Interviewer: A tyrosine on one helix of our target, a putative short chain dehydrogenase from Gammaproteobacteria, meets an aspartate-rich loop of a 76-residue minibinder.

The target is: MVERGSDKHVAYAASKAALDNMTRSFARKLAPEVKVNSIAPSLILFNEHDDAEYRQQALNKSLMKTAPGEKEVIDLVDYLLTSCFVTGRSFPLDGGRHLR

The starting binder is: KNKNKNKNKKVIIIVYDDNDDDDGGGLAPPVVLEYSSSSSSPPKLKPVAASASSSKARRFVSFVRRILRVLRRRYQ

The predicted pose of the binder on its target:
Amino acid sequence: MVERGSDKHVAYAASKAALDNMTRSFARKLAPEVKVNSIAPSLILFNEHDDAEYRQQALNKSLMKTAPGEKEVIDLVDYLLTSCFVTGRSFPLDGGRHLR
Amino acid sequence: KNKNKNKNKKVIIIVYDDNDDDDGGGLAPPVVLEYSSSSSSPPKLKPVAASASSSKARRFVSFVRRILRVLRRRYQ
Repeated sequence: MVERGSDKHVAYAASKAALDNMTRSFARKLAPEVKVNSIAPSLILFNEHDDAEYRQQALNKSLMKTAPGEKEVIDLVDYLLTSCFVTGRSFPLDGGRHLR
Repeated sequence: KNKNKNKNKKVIIIVYDDNDDDDGGGLAPPVVLEYSSSSSSPPKLKPVAASASSSKARRFVSFVRRILRVLRRRYQ
């Protein structure tokens, strides 16, 4: 049990670490002409048959007790497109979930 | 007249889903957003990895496509 659960979480964590490292490496290599950043939302995407109790439990997984909507990601993308000074950063949008 | 300021010619944003508590879904592929700020061209979606076989991965790709629709209107 522990072995298999650890293997799945380890593979997922390694993939995230690789993407964050690529973000930094490409930003360093392509600056200043090209900015490179990443956005990592912790999306809660409900199925149509999920009931109200399940939906509430999913929202309670973050400290902010809500799910990031399209607007949260759109606003961050807009900022990263127009910024003249931000490159090489990874931006988690997880409502504090990682602190639980 | 020919005073060129060094402005960013291209912006790359990598979007990936950081939610790993879904027991039934696989890893969602990352989506790369590329925008050429100096060319007036609309943003282009880089190819998504072809392994979007889970329902989680499909919902993530759909989410990103909705965001791109809004951004294309904003930066047209």

What else makes contact?

Designer: The binder's first strand pairs with a target strand, and its helix lies against a target helix and loop. Every structure and binding effect here comes from prediction, with nothing measured. Each round mutates the baseline, the best binder so far.

Interviewer: What about isoleucine 13 to glutamine, aspartate 20 to leucine, leucine 33 to isoleucine and phenylalanine 63 to leucine?

Designer: The modelled interface deteriorates. Binder Ile13 sits among target Ile39, Val77, Leu80 and Leu81, and polar glutamine loses Ile39. Binder Leu63 keeps target Glu70 but loses Leu43, Gly69 and Val73. Poorer hydrophobic packing at either position could be responsible.

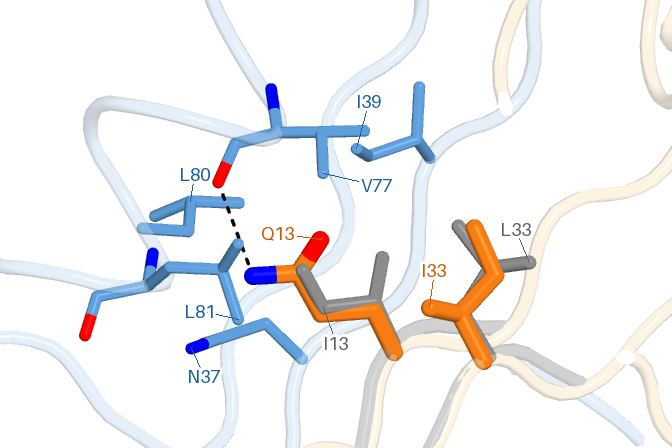
Isoleucine 13 to glutamine and leucine 33 to isoleucine, old side chains gray and new orange, with target Ile39, Val77 and Leu81 in blue. Dashes in these pictures mark polar contacts in a single prediction; the text goes by what most predictions agree on, which may be fewer bonds.

Interviewer: And serine 55 to proline?

Designer: It is predicted to be harmless. Neither residue makes a lasting target contact from this helix position, and the baseline stays.

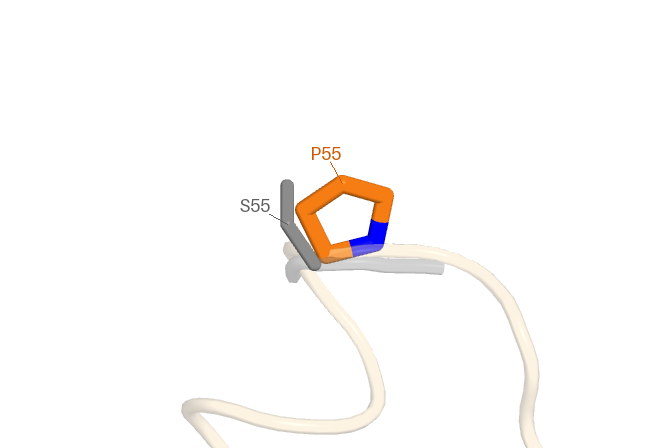
Serine 55 to proline, with no target residue near enough to draw.

Interviewer: Valine 11 to methionine, tyrosine 16 to leucine and arginine 59 to leucine?

Designer: They are predicted to impair binding severely, leaving no reliable placement. Binder Tyr16 had lain against target Lys16, Leu19 and Ala40 and hydrogen-bonded to Asp20, a bond leucine cannot make. The other mutations also alter contacting residues, so the cause is uncertain.

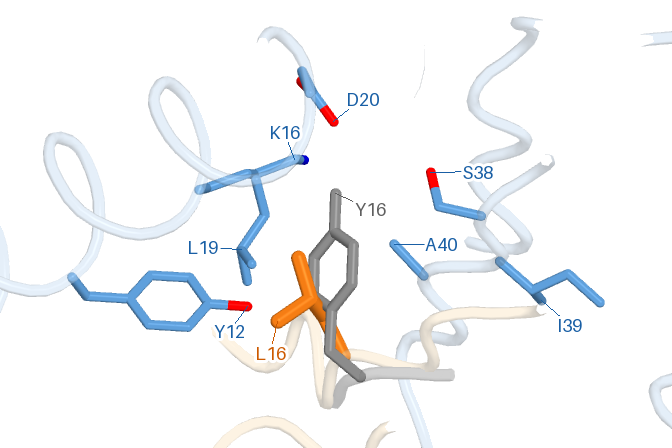
Tyrosine 16 to leucine, with target Lys16, Leu19 and Asp20.

Interviewer: What does leucine 27 to glycine do?

Designer: It is computed to be neutral and is not kept. The binder loop gives up a contact with target Tyr12, apparently a dispensable one.

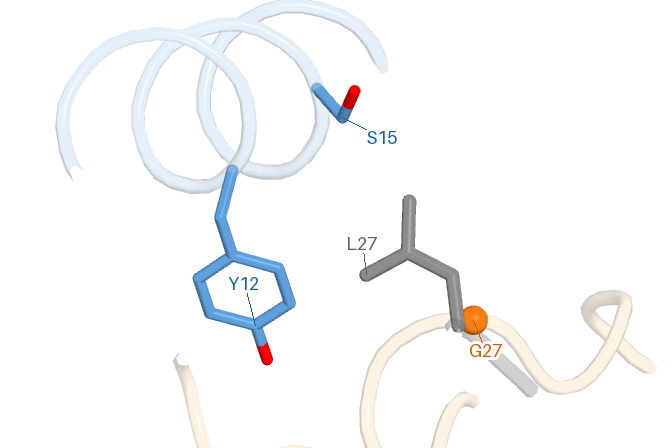
Leucine 27 to glycine, with target Tyr12 and Ser15.

Interviewer: Valine 15 to isoleucine, valine 31 to alanine, and lysines 46 and 56 to arginine?

Designer: The modelled interface improves, and all four enter the baseline. Unlike the lysine, binder Arg56 reaches from the helix to touch target Leu45 and hydrogen-bond to Leu43's backbone. Binder Ile15 only grazes the target, while positions 31 and 46 stay clear. No mutation can be credited alone.

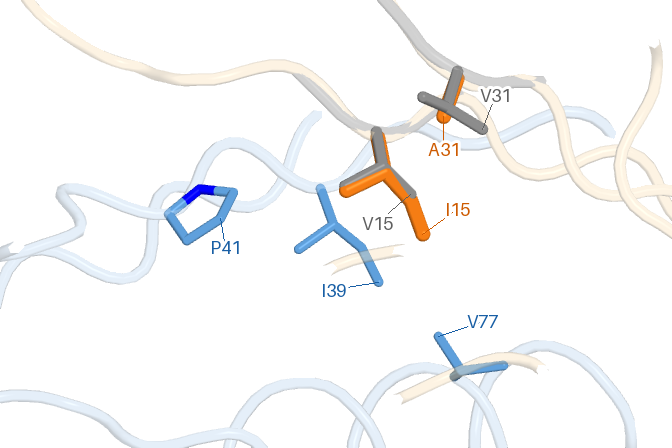
Valine 15 to isoleucine and valine 31 to alanine, with target Ile39, Pro41 and Val77.

Interviewer: How about lysines 7 and 10 to arginine, arginine 59 to methionine and isoleucine 67 to valine?

Designer: Predicted binding hardly changes, so the baseline stands. Binder position 59 loses its hydrogen bond to target Leu45 but still rests there. Binder Val67 preserves isoleucine's contacts with target Glu70, Val73 and Ile74.

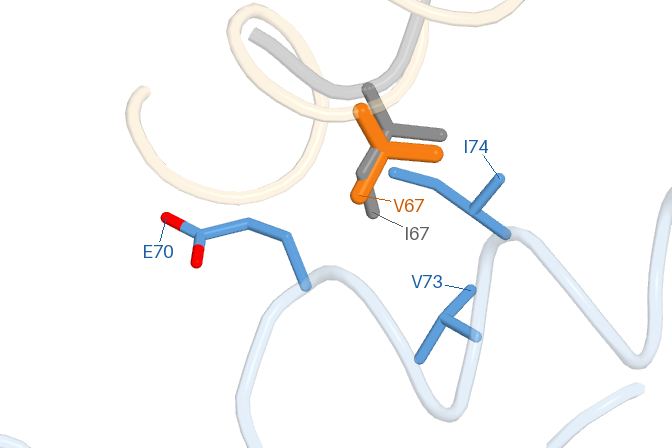
Isoleucine 67 to valine, with target Glu70, Val73 and Ile74.

Interviewer: Lysine 7 to tyrosine, aspartate 21 to asparagine, phenylalanine 60 to leucine and arginine 74 to leucine?

Designer: This round is computed to be unfavorable. Binder position 21 loses its salt bridge to target Arg97, and binder positions 60 and 56 let go of target Leu43. Both charge pairing and packing may matter.

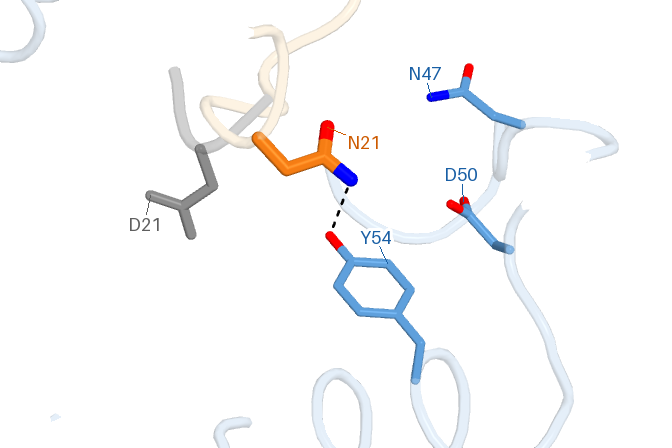
Aspartate 21 to asparagine, the old binder overlaid on the new pose, with target Asn47, Asp50 and Tyr54.

Interviewer: Asparagine 19 to aspartate, phenylalanine 63 to valine and leucine 71 to methionine?

Designer: Together they are predicted to be harmful. Binder Asp19 gains a salt bridge to target Arg97, but binder Val63 trades the ring's contacts for target Ile44 and Leu45. As with leucine, a smaller side chain may fail to span the target's loop and helix.

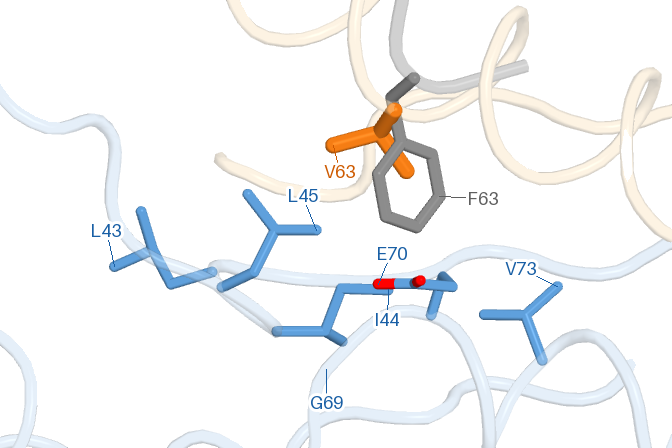
Phenylalanine 63 to valine, with target Leu43, Ile44, Leu45 and Val73.

Interviewer: And valine 11 to alanine, isoleucine 15 to valine and arginine 56 to lysine?

Designer: The modelled interface holds level, and the baseline remains. Binder Ala11 keeps target Leu81 but loses Lys35. Binder Arg56's contacts vanish while the binder loop engages target Leu43, perhaps compensating. Neither reverted position therefore clearly explains the earlier gain.

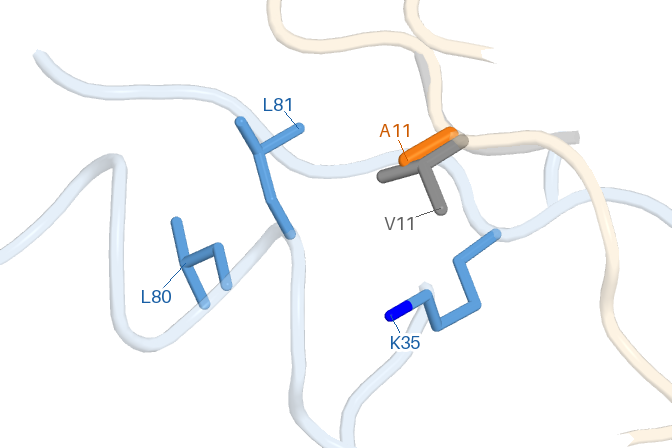
Valine 11 to alanine, with target Lys35, Leu80 and Leu81.

Interviewer: Isoleucine 14 to valine, isoleucine 15 to lysine, aspartate 17 to glutamate and arginine 74 to methionine?

Designer: The modelled interface deteriorates sharply, with no dependable pose. Binder Ile15 had bordered nonpolar target Ile39, Pro41 and Val77. A charge there might disrupt the paired strand, though its effect is not isolated.

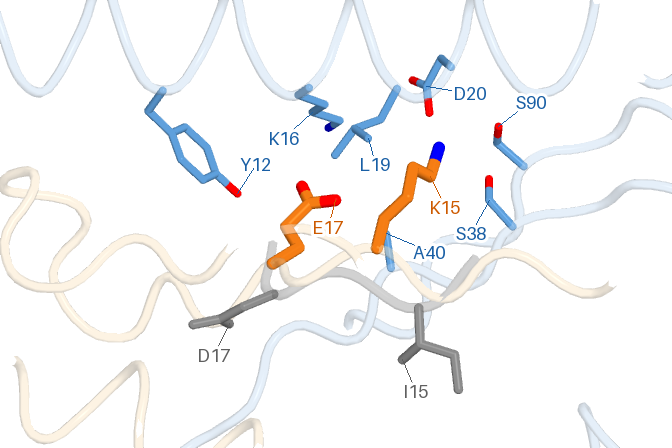
Isoleucine 15 to lysine and aspartate 17 to glutamate, overlaid on the earlier pose, with target Tyr12, Lys16 and Ala40.

Interviewer: What of lysine 7 to leucine, lysine 10 to phenylalanine, tyrosine 16 to arginine and aspartate 21 to valine?

Designer: They are predicted to impair binding. Binder Arg16 forms a salt bridge with target Asp20 but approaches the target's positive Lys16, and binder Val21 cannot pair with target Arg97. Repulsion and the lost bridge may outweigh the new one.

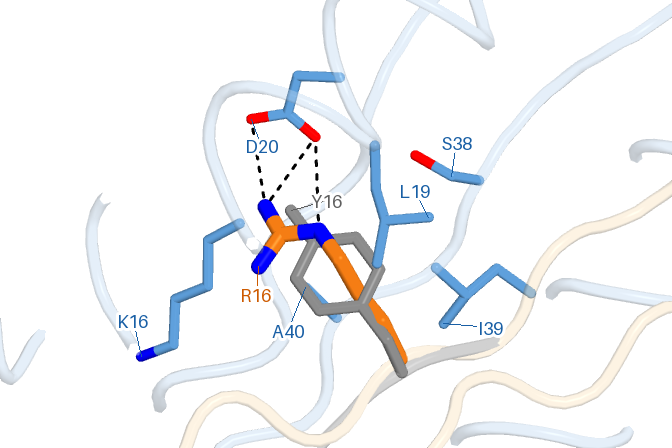
Tyrosine 16 to arginine, with target Lys16, Leu19 and Asp20.

Interviewer: Isoleucine 13 to serine, alone?

Designer: That is computed to be unfavorable. Small, polar serine just brushes target Asn37, abandoning Ile39, Val77, Leu80 and Leu81. This single mutation suggests the patch needs hydrophobic bulk, consistent with the glutamine round.

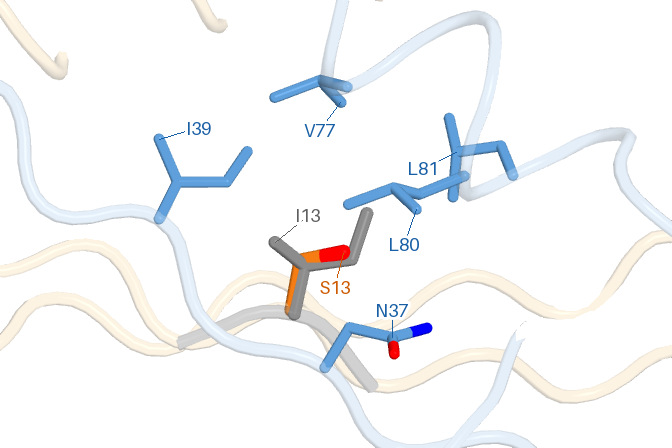
Isoleucine 13 to serine, with target Ile39, Val77, Leu80 and Leu81.

Interviewer: Valine 11 to aspartate, isoleucine 13 to methionine and isoleucine 67 to asparagine?

Designer: These are predicted to be very harmful, and the binder's placement becomes uncertain. All three original residues covered largely nonpolar surface, including target Leu81 and Val73, where aspartate and asparagine are probably costly to bury.

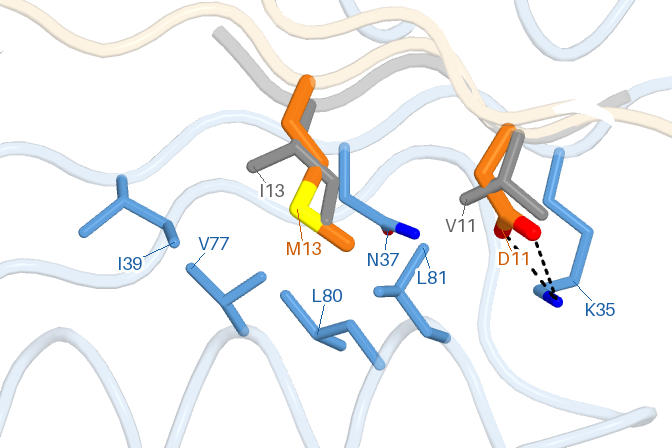
Isoleucine 13 to methionine and valine 11 to aspartate, with target Lys35, Ile39 and Leu81.

Interviewer: Valine 11 to tryptophan, aspartate 18 to phenylalanine, aspartate 21 to glutamate and isoleucine 67 to tyrosine?

Designer: The set is computed to be strongly unfavorable, yielding no trustworthy complex. Phenylalanine cannot reproduce binder Asp18's salt bridge to target Lys16, and the three large aromatic side chains may crowd the interface.

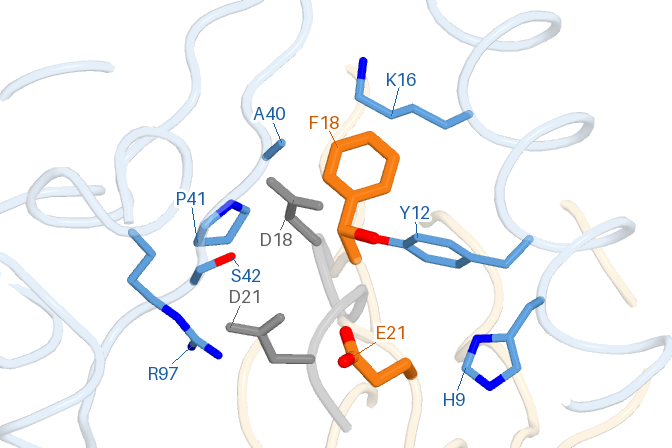
Aspartate 18 to phenylalanine and aspartate 21 to glutamate, with target Tyr12, Lys16 and Arg97.

Interviewer: Proline 30 to tyrosine?

Designer: It is predicted to be helpful and joins the baseline. Both residues meet target Leu19 from the binder's second strand. Tyrosine may cover it better or let the preceding loop adjust: binder Asn19 regains target Ser42 and Leu43, although some contacts with target Tyr12 go.

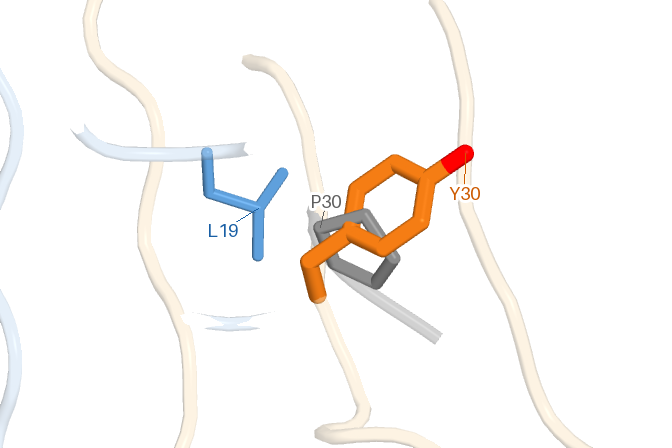
Proline 30 to tyrosine, with target Leu19.

Interviewer: Leucine 27 to glycine, serine 36 to threonine and alanine 52 to leucine?

Designer: Predicted binding is about the same, so none is kept. Glycine merely skims target Ala11 and Ser15, where leucine had rested, and the other two positions stay off the interface.

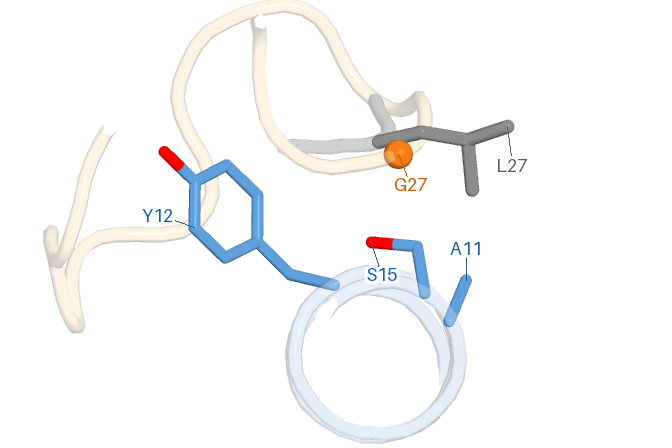
Leucine 27 to glycine, with target Ala11, Tyr12 and Ser15.

Interviewer: And leucine 27 to glycine with lysine 44 to arginine and proline 47 to isoleucine?

Designer: This is predicted to improve binding, and all three carry forward. Glycine again loosens its contacts, binder positions 44 and 47 on the third strand have no stable target partner, and binder Asp21 gains contact with target Lys61. The contacts do not clearly explain the improvement.

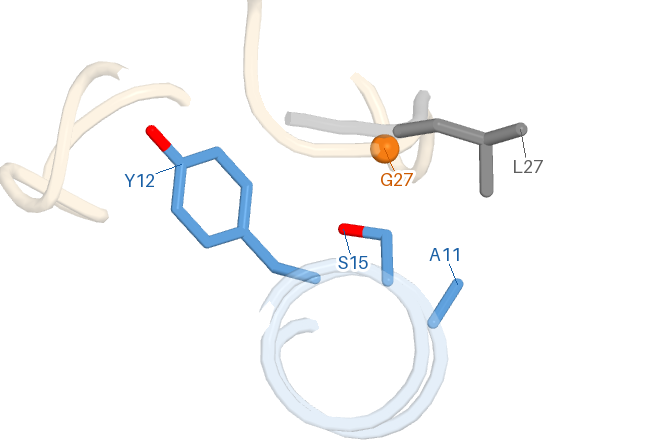
Leucine 27 to glycine, beside target Ala11, Tyr12 and Ser15.

Interviewer: Which design is best overall?

Designer: That one, whose modelled interface is confident and far better than the start's. It carries Ile15, Gly27, Tyr30, Ala31, Arg44, Arg46, Ile47 and Arg56.

Its sequence is: KNKNKNKNKKVIIIIYDDNDDDDGGGGAPYAVLEYSSSSSSPPRLRIVAASASSSRARRFVSFVRRILRVLRRRYQ

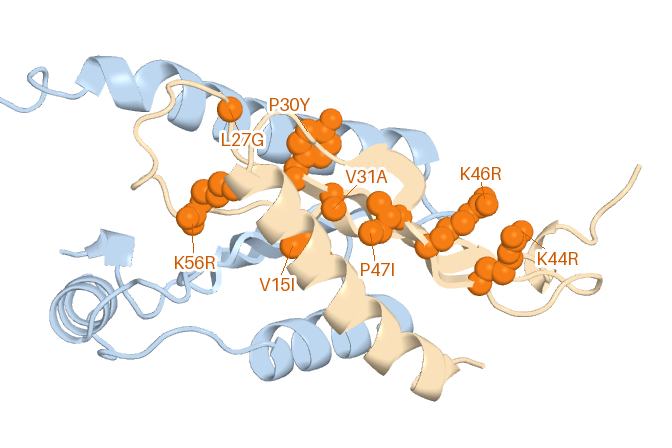
The final complex, target pale blue and binder pale orange, with side chains that differ from the start as orange spheres.

Interviewer: So what does this target want?

Designer: The predictions favor a binder strand paired along target Lys35 to Ile39, with a small nonpolar residue at binder position 11, isoleucine at 13, and valine or isoleucine at 15. They favor binder tyrosines at 16 and 30 against target Leu19, and binder aspartates at 18 and 21 facing target Lys16 and Arg97. On the binder helix, they favor phenylalanines at 60 and 63 over target Leu43, and isoleucine or valine at binder position 67.

They disfavor polar residues on the hydrophobic patch, smaller replacements for those aromatics, bulky rings at binder positions 11 and 67, and losing those loop charges. Only the preferences at binder positions 13 and 30 rest on single mutations; the others are inferred from combinations.